The site posed a mixed chemical problem: small nonpolar patches lay among acidic and basic side chains, so a binder had to cover hydrocarbon without stranding charges. The target was a SixA phosphatase family protein from Parolsenella catena, and the binder was a nanobody, numbered sequentially along its chain. All structures and binding outcomes here were computational estimates, and none was measured.

Target: MARTLILVRHGKAQKPQLGLADADRALVPGAAEALAATYRTAFALLRGMESAELWVSPALRARQTAAQVSRALVGNGVKIGADRELPCLLEQDVDAFHKLIEQSAEDTCIVAVGHIPFMEDELVDLTG

Starting nanobody: QVQLVESGGGLVQPGRSLRLSCAASGYTFPIYYMAWYRQAPGKQRELVASIISSGSTRYADSVKGRFTISRDNGKNTVYLQMNSLKPEDTAVYYCNVFGPEYWGQGTQVTVSS

Folding the sequences together gives this model.
Amino acid sequence: MARTLILVRHGKAQKPQLGLADADRALVPGAAEALAATYRTAFALLRGMESAELWVSPALRARQTAAQVSRALVGNGVKIGADRELPCLLEQDVDAFHKLIEQSAEDTCIVAVGHIPFMEDELVDLTG
Amino acid sequence: QVQLVESGGGLVQPGRSLRLSCAASGYTFPIYYMAWYRQAPGKQRELVASIISSGSTRYADSVKGRFTISRDNGKNTVYLQMNSLKPEDTAVYYCNVFGPEYWGQGTQVTVSS
């Protein structure tokens, strides 16, 4: 079995503002509910998997997005195995990210929640 | 569908401690993200601390070293141990899960001589 890697960029968040640290930018009102509706259908492709690991950027907008991913996985019968907050997803450290993937079990399903452009460069790669 | 019930607030003197709890019911699996926010009169609601299901935490700078967030995944309950309380900690404290629209009713903490 090959690894399954799903890359999720965070949902719509507050724009940069004076006095607001980037890591503290939250999802805008309504974004979490819109993601919940979309993800319920999108993550149906993982039905039949026993579990998935959830890897999340430490930014607030990514944590809030991951909460919706978690609801969608559970709603599709997929357990959340391990979860991790990974600074490399915020810092866009591709080498560190790839090293962590290499250290994971070969049949692992990983859902990673991060940021553009990192997520655009890594594109969703589902092998099953 | 998730109902949030906060408790543990009250009136205390500066330097004392309080322990807040929030029980989330109506959901049987561990909730991934749980957080405490607070809102002082005339101010915007601000994040105090958050914790994810693995136990990883994050704190506002103003409370770091004094407050400790923890959780019991089996009960979907999040706690906030608040030590060395200051008058500037006076606020309504809110439990939050899932995202920015899902709040409890809040519990008042007042730190005053």

Each trial was compared with the baseline, the best design up to that point.

In trial 1, the binder bearing Y33F in CDR1 and P100F in CDR3 underperformed the baseline in prediction. Y33 had rested against target L60 and R63, while P100 grazed target L27, V28, A32 and Q64. The variant could not be placed reliably, and neither substitution could be blamed alone.

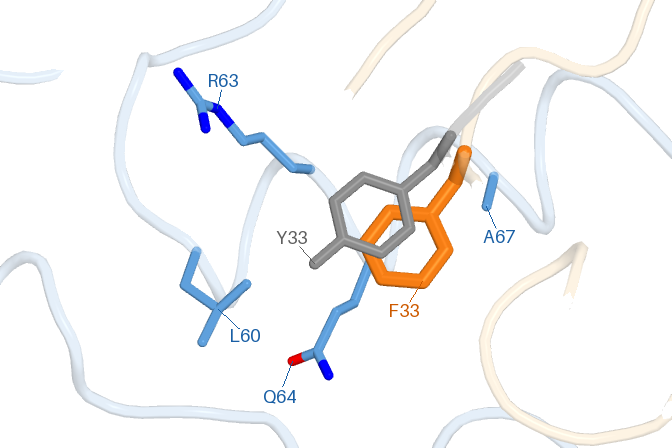
Y33F beside target L60, R63, Q64 and A67, with the old side chain gray, the new one orange and target residues blue. Dashes in these pictures mark polar contacts in a single prediction; the discussion ignores those that don't recur across predictions.

In trial 2, editing the binder by P100D was predicted to make it bind less strongly. The proline's light contacts gave way to an uncertain pose. Aspartate may have been costly beside mostly nonpolar neighbors, or may have loosened the loop.

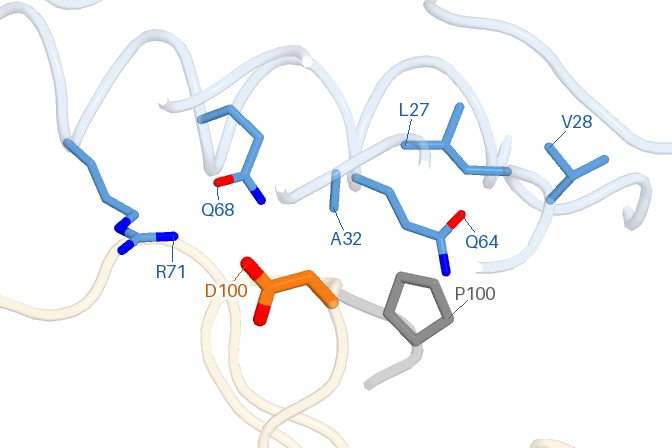
P100D, overlaid on the earlier pose, near target L27, V28, A32 and Q64.

In trial 3, the I52S variant, set against the baseline, was a weaker predicted binder. This CDR2 isoleucine had leaned on target E85. No dependable pose emerged with serine, which perhaps offered too little nonpolar surface.

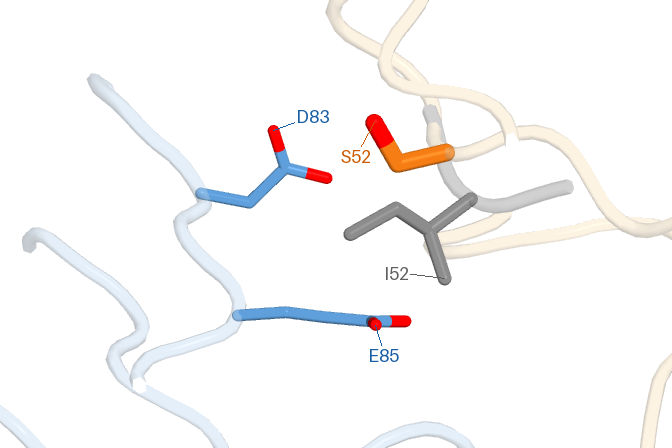
I52S near target D83 and E85.

In trial 4, the Y32T variant's predicted affinity sank below the baseline. The CDR1 tyrosine had spanned target L54, A66, A67, S70 and D83, bridging strand and helix. Threonine was probably too short for that, and its binding geometry remained unresolved.

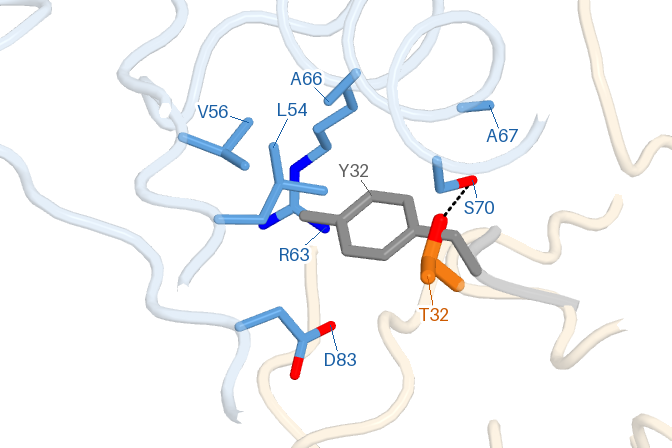
Y32T among target L54, A66, A67, S70 and D83.

In trial 5, the binder bearing Y33N underperformed the baseline computationally and found no convincing pose. Small, polar asparagine presumably could not replace a ring lying against target L60 and R63.

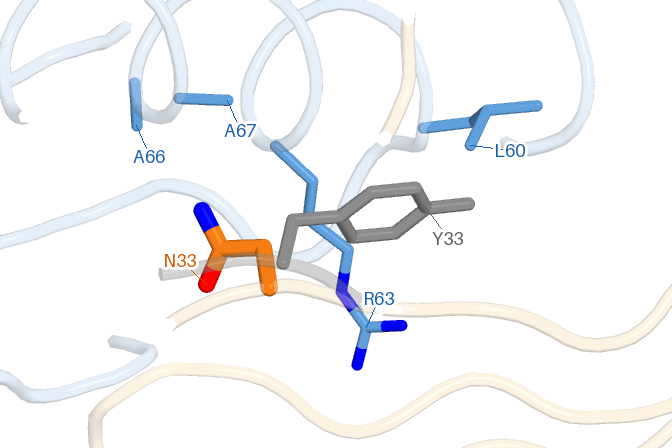
Y33N, overlaid on the earlier pose, beside target L60 and R63.

In trial 6, making T28S and Y33F together in CDR1 was predicted to strengthen binding, and both entered the baseline. Position 28 had no consistent target contact before or after. F33 kept target L60 and R63 and added Q64, while binder I52 left target E85. A ring without a hydroxyl may have fitted more closely, but neither substitution was tested alone.

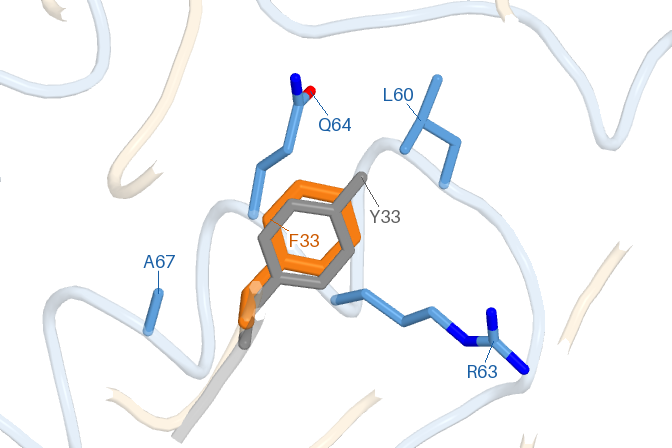
Y33F with target L60, R63, Q64 and A67.

In trial 7, the P100F variant was a far weaker predicted binder than the new baseline. Proline had only brushed target L27, V28 and Q64, and phenylalanine yielded no trustworthy pose. The larger ring may have lacked room in this arrangement.

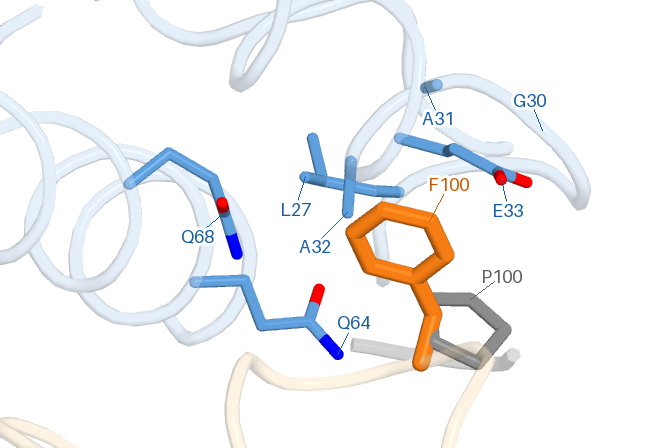
P100F, overlaid on the earlier pose, near target L27, A32, E33 and Q64.

In trial 8, the S54Y variant's computed affinity fell below the baseline. The CDR2 serine had hydrogen-bonded to target D83. Tyrosine left the pose in doubt, plausibly because its hydroxyl sat too far out to preserve that bond.

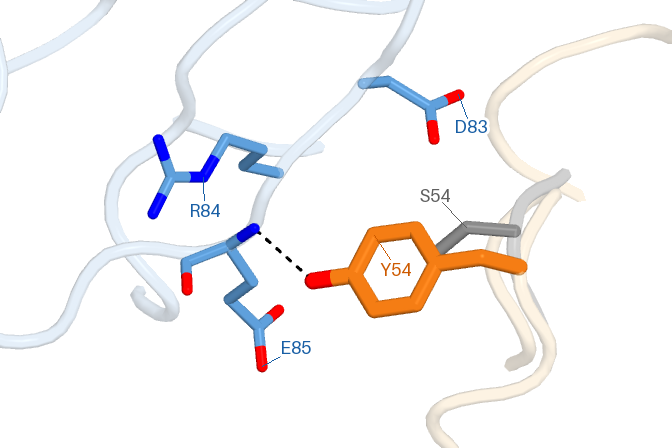
S54Y beside target D83, R84 and E85.

In trial 9, the binder bearing S50G in CDR2 badly underperformed the baseline in prediction and could not be positioned with confidence. S50 had hydrogen-bonded to target R63 at the start but by now only skimmed it, so the contacts did not explain so large a loss.

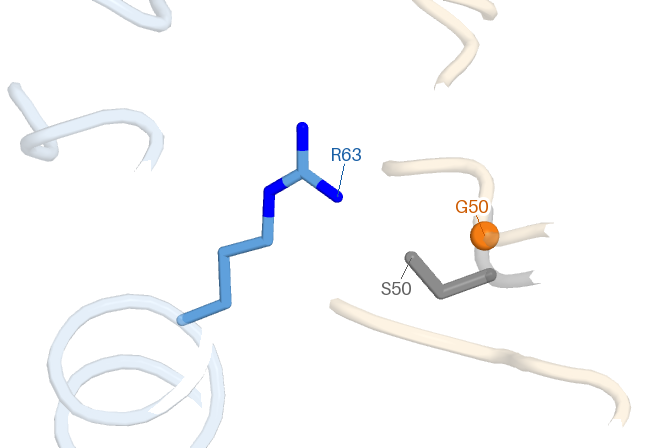
S50G near target R63.

In trial 10, the R58N substitution in CDR2 left the binder predicted to bind about as strongly, and it was not kept. Arginine had lain against target A23 and formed a salt bridge with D24, whereas asparagine merely grazed target D24 and R63. The salt bridge apparently contributed little net benefit here.

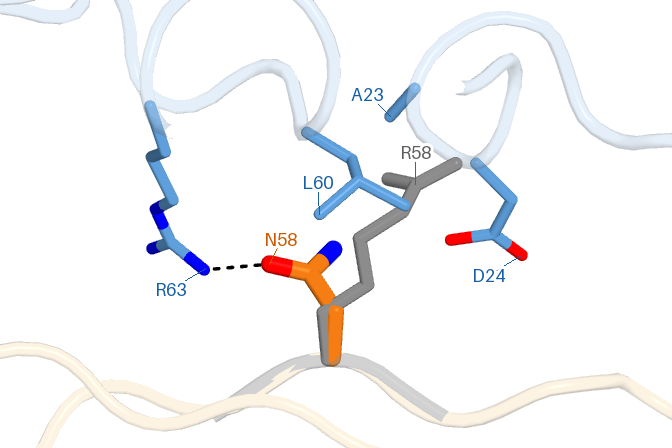
R58N near target A23, D24, L60 and R63, with the old binder overlaid on the new pose.

In trial 11, the P100R variant, set against the baseline, was a much weaker predicted binder, with no reliable pose. Like aspartate earlier, arginine brought charge to where proline had brushed target L27, V28 and Q64, suggesting that neither sign suited this spot.

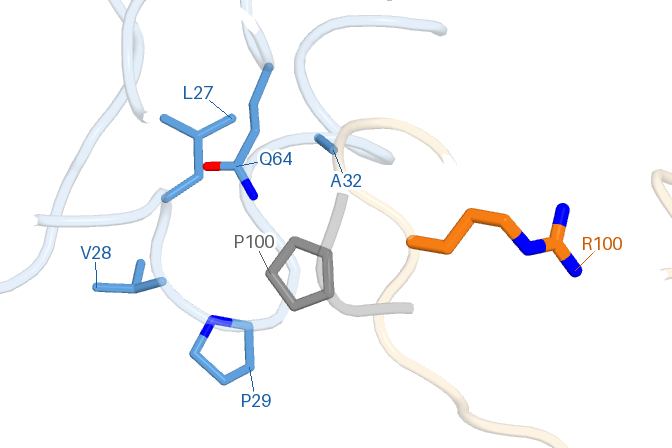
P100R, overlaid on the earlier pose, near target L27, V28, P29 and Q64.

In trial 12, the F29Y variant's predicted affinity rose above the baseline, and the substitution was carried forward. The CDR1 ring stayed on target V74 and now also reached I80, hydrogen-bonding to its backbone. The added hydroxyl probably supplied an anchor at no cost to packing.

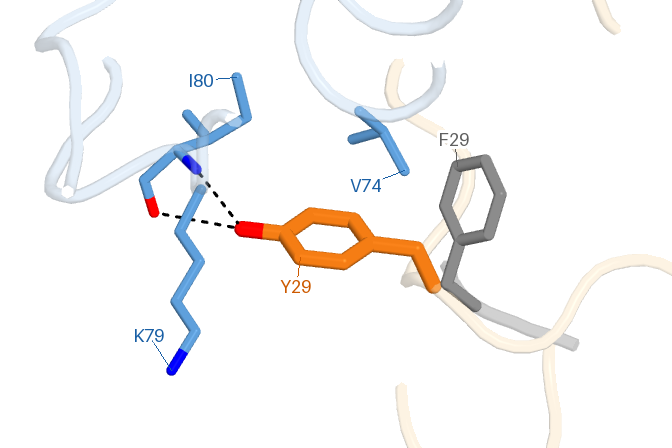
F29Y with target V74, K79 and I80.

In trial 13, the binder bearing P100F far outperformed the baseline in prediction and replaced it. Proline had by now been resting on target P29, whereas phenylalanine lay against the helix at target A32, E33 and A36, where small alanines could accommodate a ring. Binder F33 gained target A67 and binder R58 gained target L60 and a bond to the A23 backbone, while binder Y29 lost target I80 and binder Y32 lost target A67. Only F29Y distinguished this variant from that of trial 7, so the tyrosine may have favored a pose with room for F100.

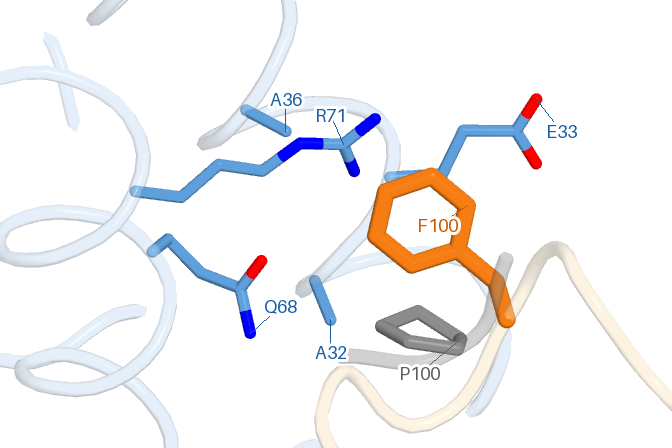
P100F with target A32, E33 and A36, the old binder overlaid on the new pose.

In trial 14, editing CDR2 by S56Y was predicted to weaken binding greatly. Serine's hydrogen bond to target E85 became simple packing. Binder Y29 regained target I80, but binder Y32 traded target V56 for A67, and framework K64 lost its salt bridge to target D24. The bulky ring seemed to have shifted the binder.

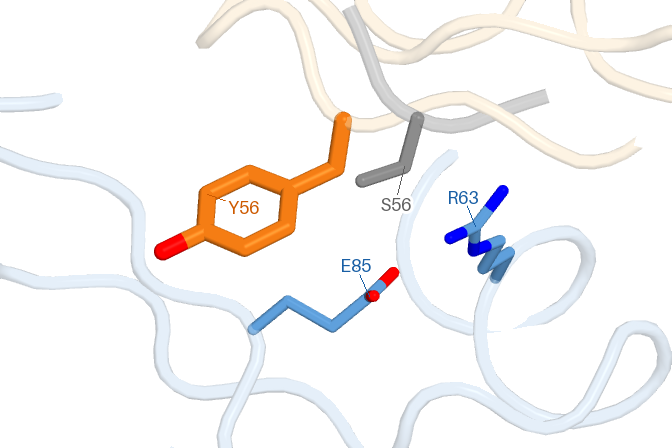
S56Y near target R63 and E85.

In trial 15, the variant with R58Q and the CDR3 substitution F98L was a far weaker predicted binder than the baseline, and its pose was uncertain. R58 had bonded to the backbone of target A23 and P58, paired with D24 and touched L60. F98 had covered target R71 and made a backbone hydrogen bond to Q68. Either substitution could have been responsible.

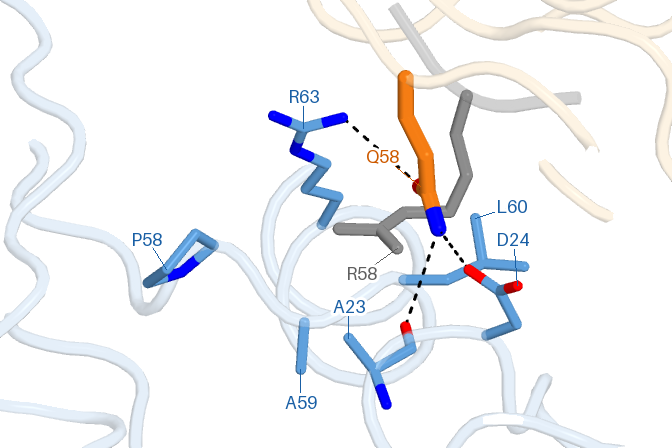
R58Q among target A23, D24, P58, L60 and R63.

In trial 16, predicted affinity with S56R and the CDR3 substitution Y102F dropped below the baseline. R56 replaced the hydrogen bond to target E85 with a salt bridge but approached the like-charged target R63, and position 102 lost its slight touch on target R71. Binder Y29 and Y32 shifted as in trial 14. Repulsion or bulk may have offset the salt bridge, though the substitutions were not separated.

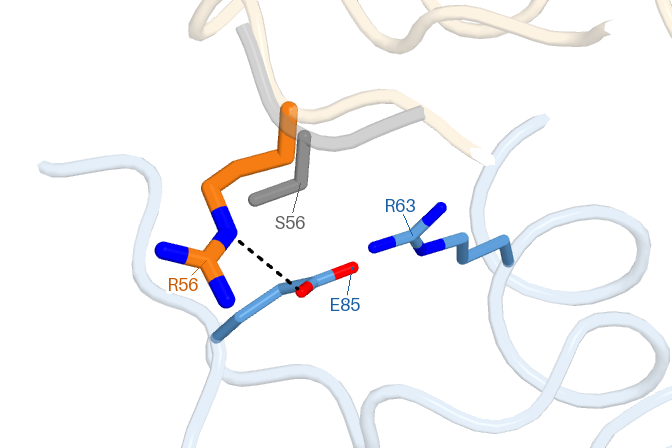
S56R near target R63 and E85.

In trial 17, the binder bearing Y32H fell far short of the baseline in prediction, with no credible pose. Tyrosine had been nestled among target L54, V56, R63, A66 and D83. The smaller, more polar histidine probably filled that space poorly, as threonine had.

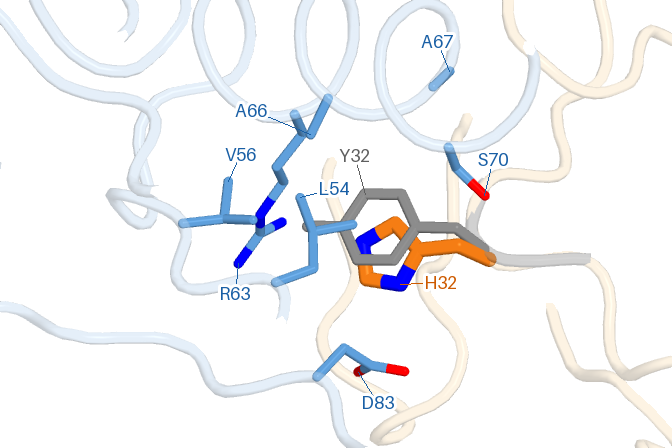
Y32H, overlaid on the earlier pose, among target L54, V56, R63, A66 and D83.

In trial 18, introducing F98V was predicted to make binding much weaker, and the pose became unreliable. The backbone bond to target Q68 did not in principle require phenylalanine, so the likelier loss was the aromatic face against target R71. This suggested that F98L could also have hurt in trial 15.

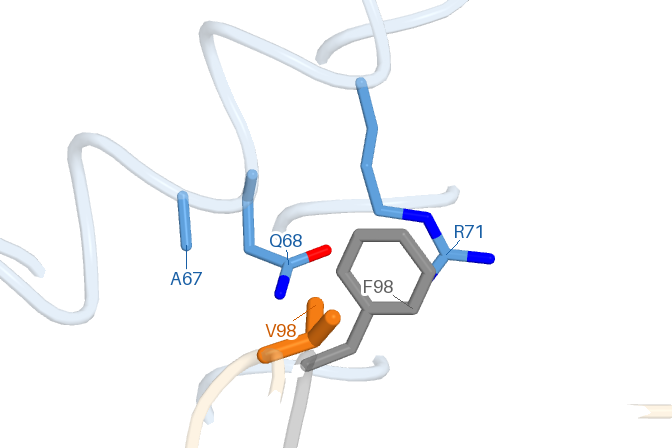
F98V beside target A67, Q68 and R71.

The best design came from trial 13 and carried T28S, F29Y, Y33F and P100F. It was predicted to bind far better than the start, with a confidently modelled interface.

Final nanobody: QVQLVESGGGLVQPGRSLRLSCAASGYSYPIYFMAWYRQAPGKQRELVASIISSGSTRYADSVKGRFTISRDNGKNTVYLQMNSLKPEDTAVYYCNVFGFEYWGQGTQVTVSS

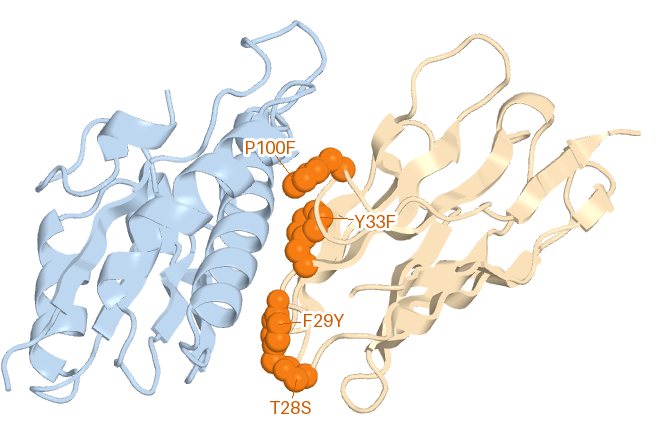
The whole final complex, with the target pale blue, the binder pale orange and side chains that differ from the start as orange spheres.

Overall, the predictions favored aromatic binder residues along the target's helices: Y32 between target L54, V56 and A66, F33 over target L60, R63, Q64 and A67, F98 against target R71, and Y29 on target V74. A phenylalanine at binder position 100, over target A32, E33 and A36, gave the largest gain, but only with Y29 present. In CDR2 they favored keeping serines near target D83 and E85, along with S50 and the nonpolar I52, while R58 was replaceable by asparagine in an earlier baseline. They disfavored shrinking the rings at binder positions 32, 33 and 98, adding bulk at 54 or 56, and placing either charge at 100.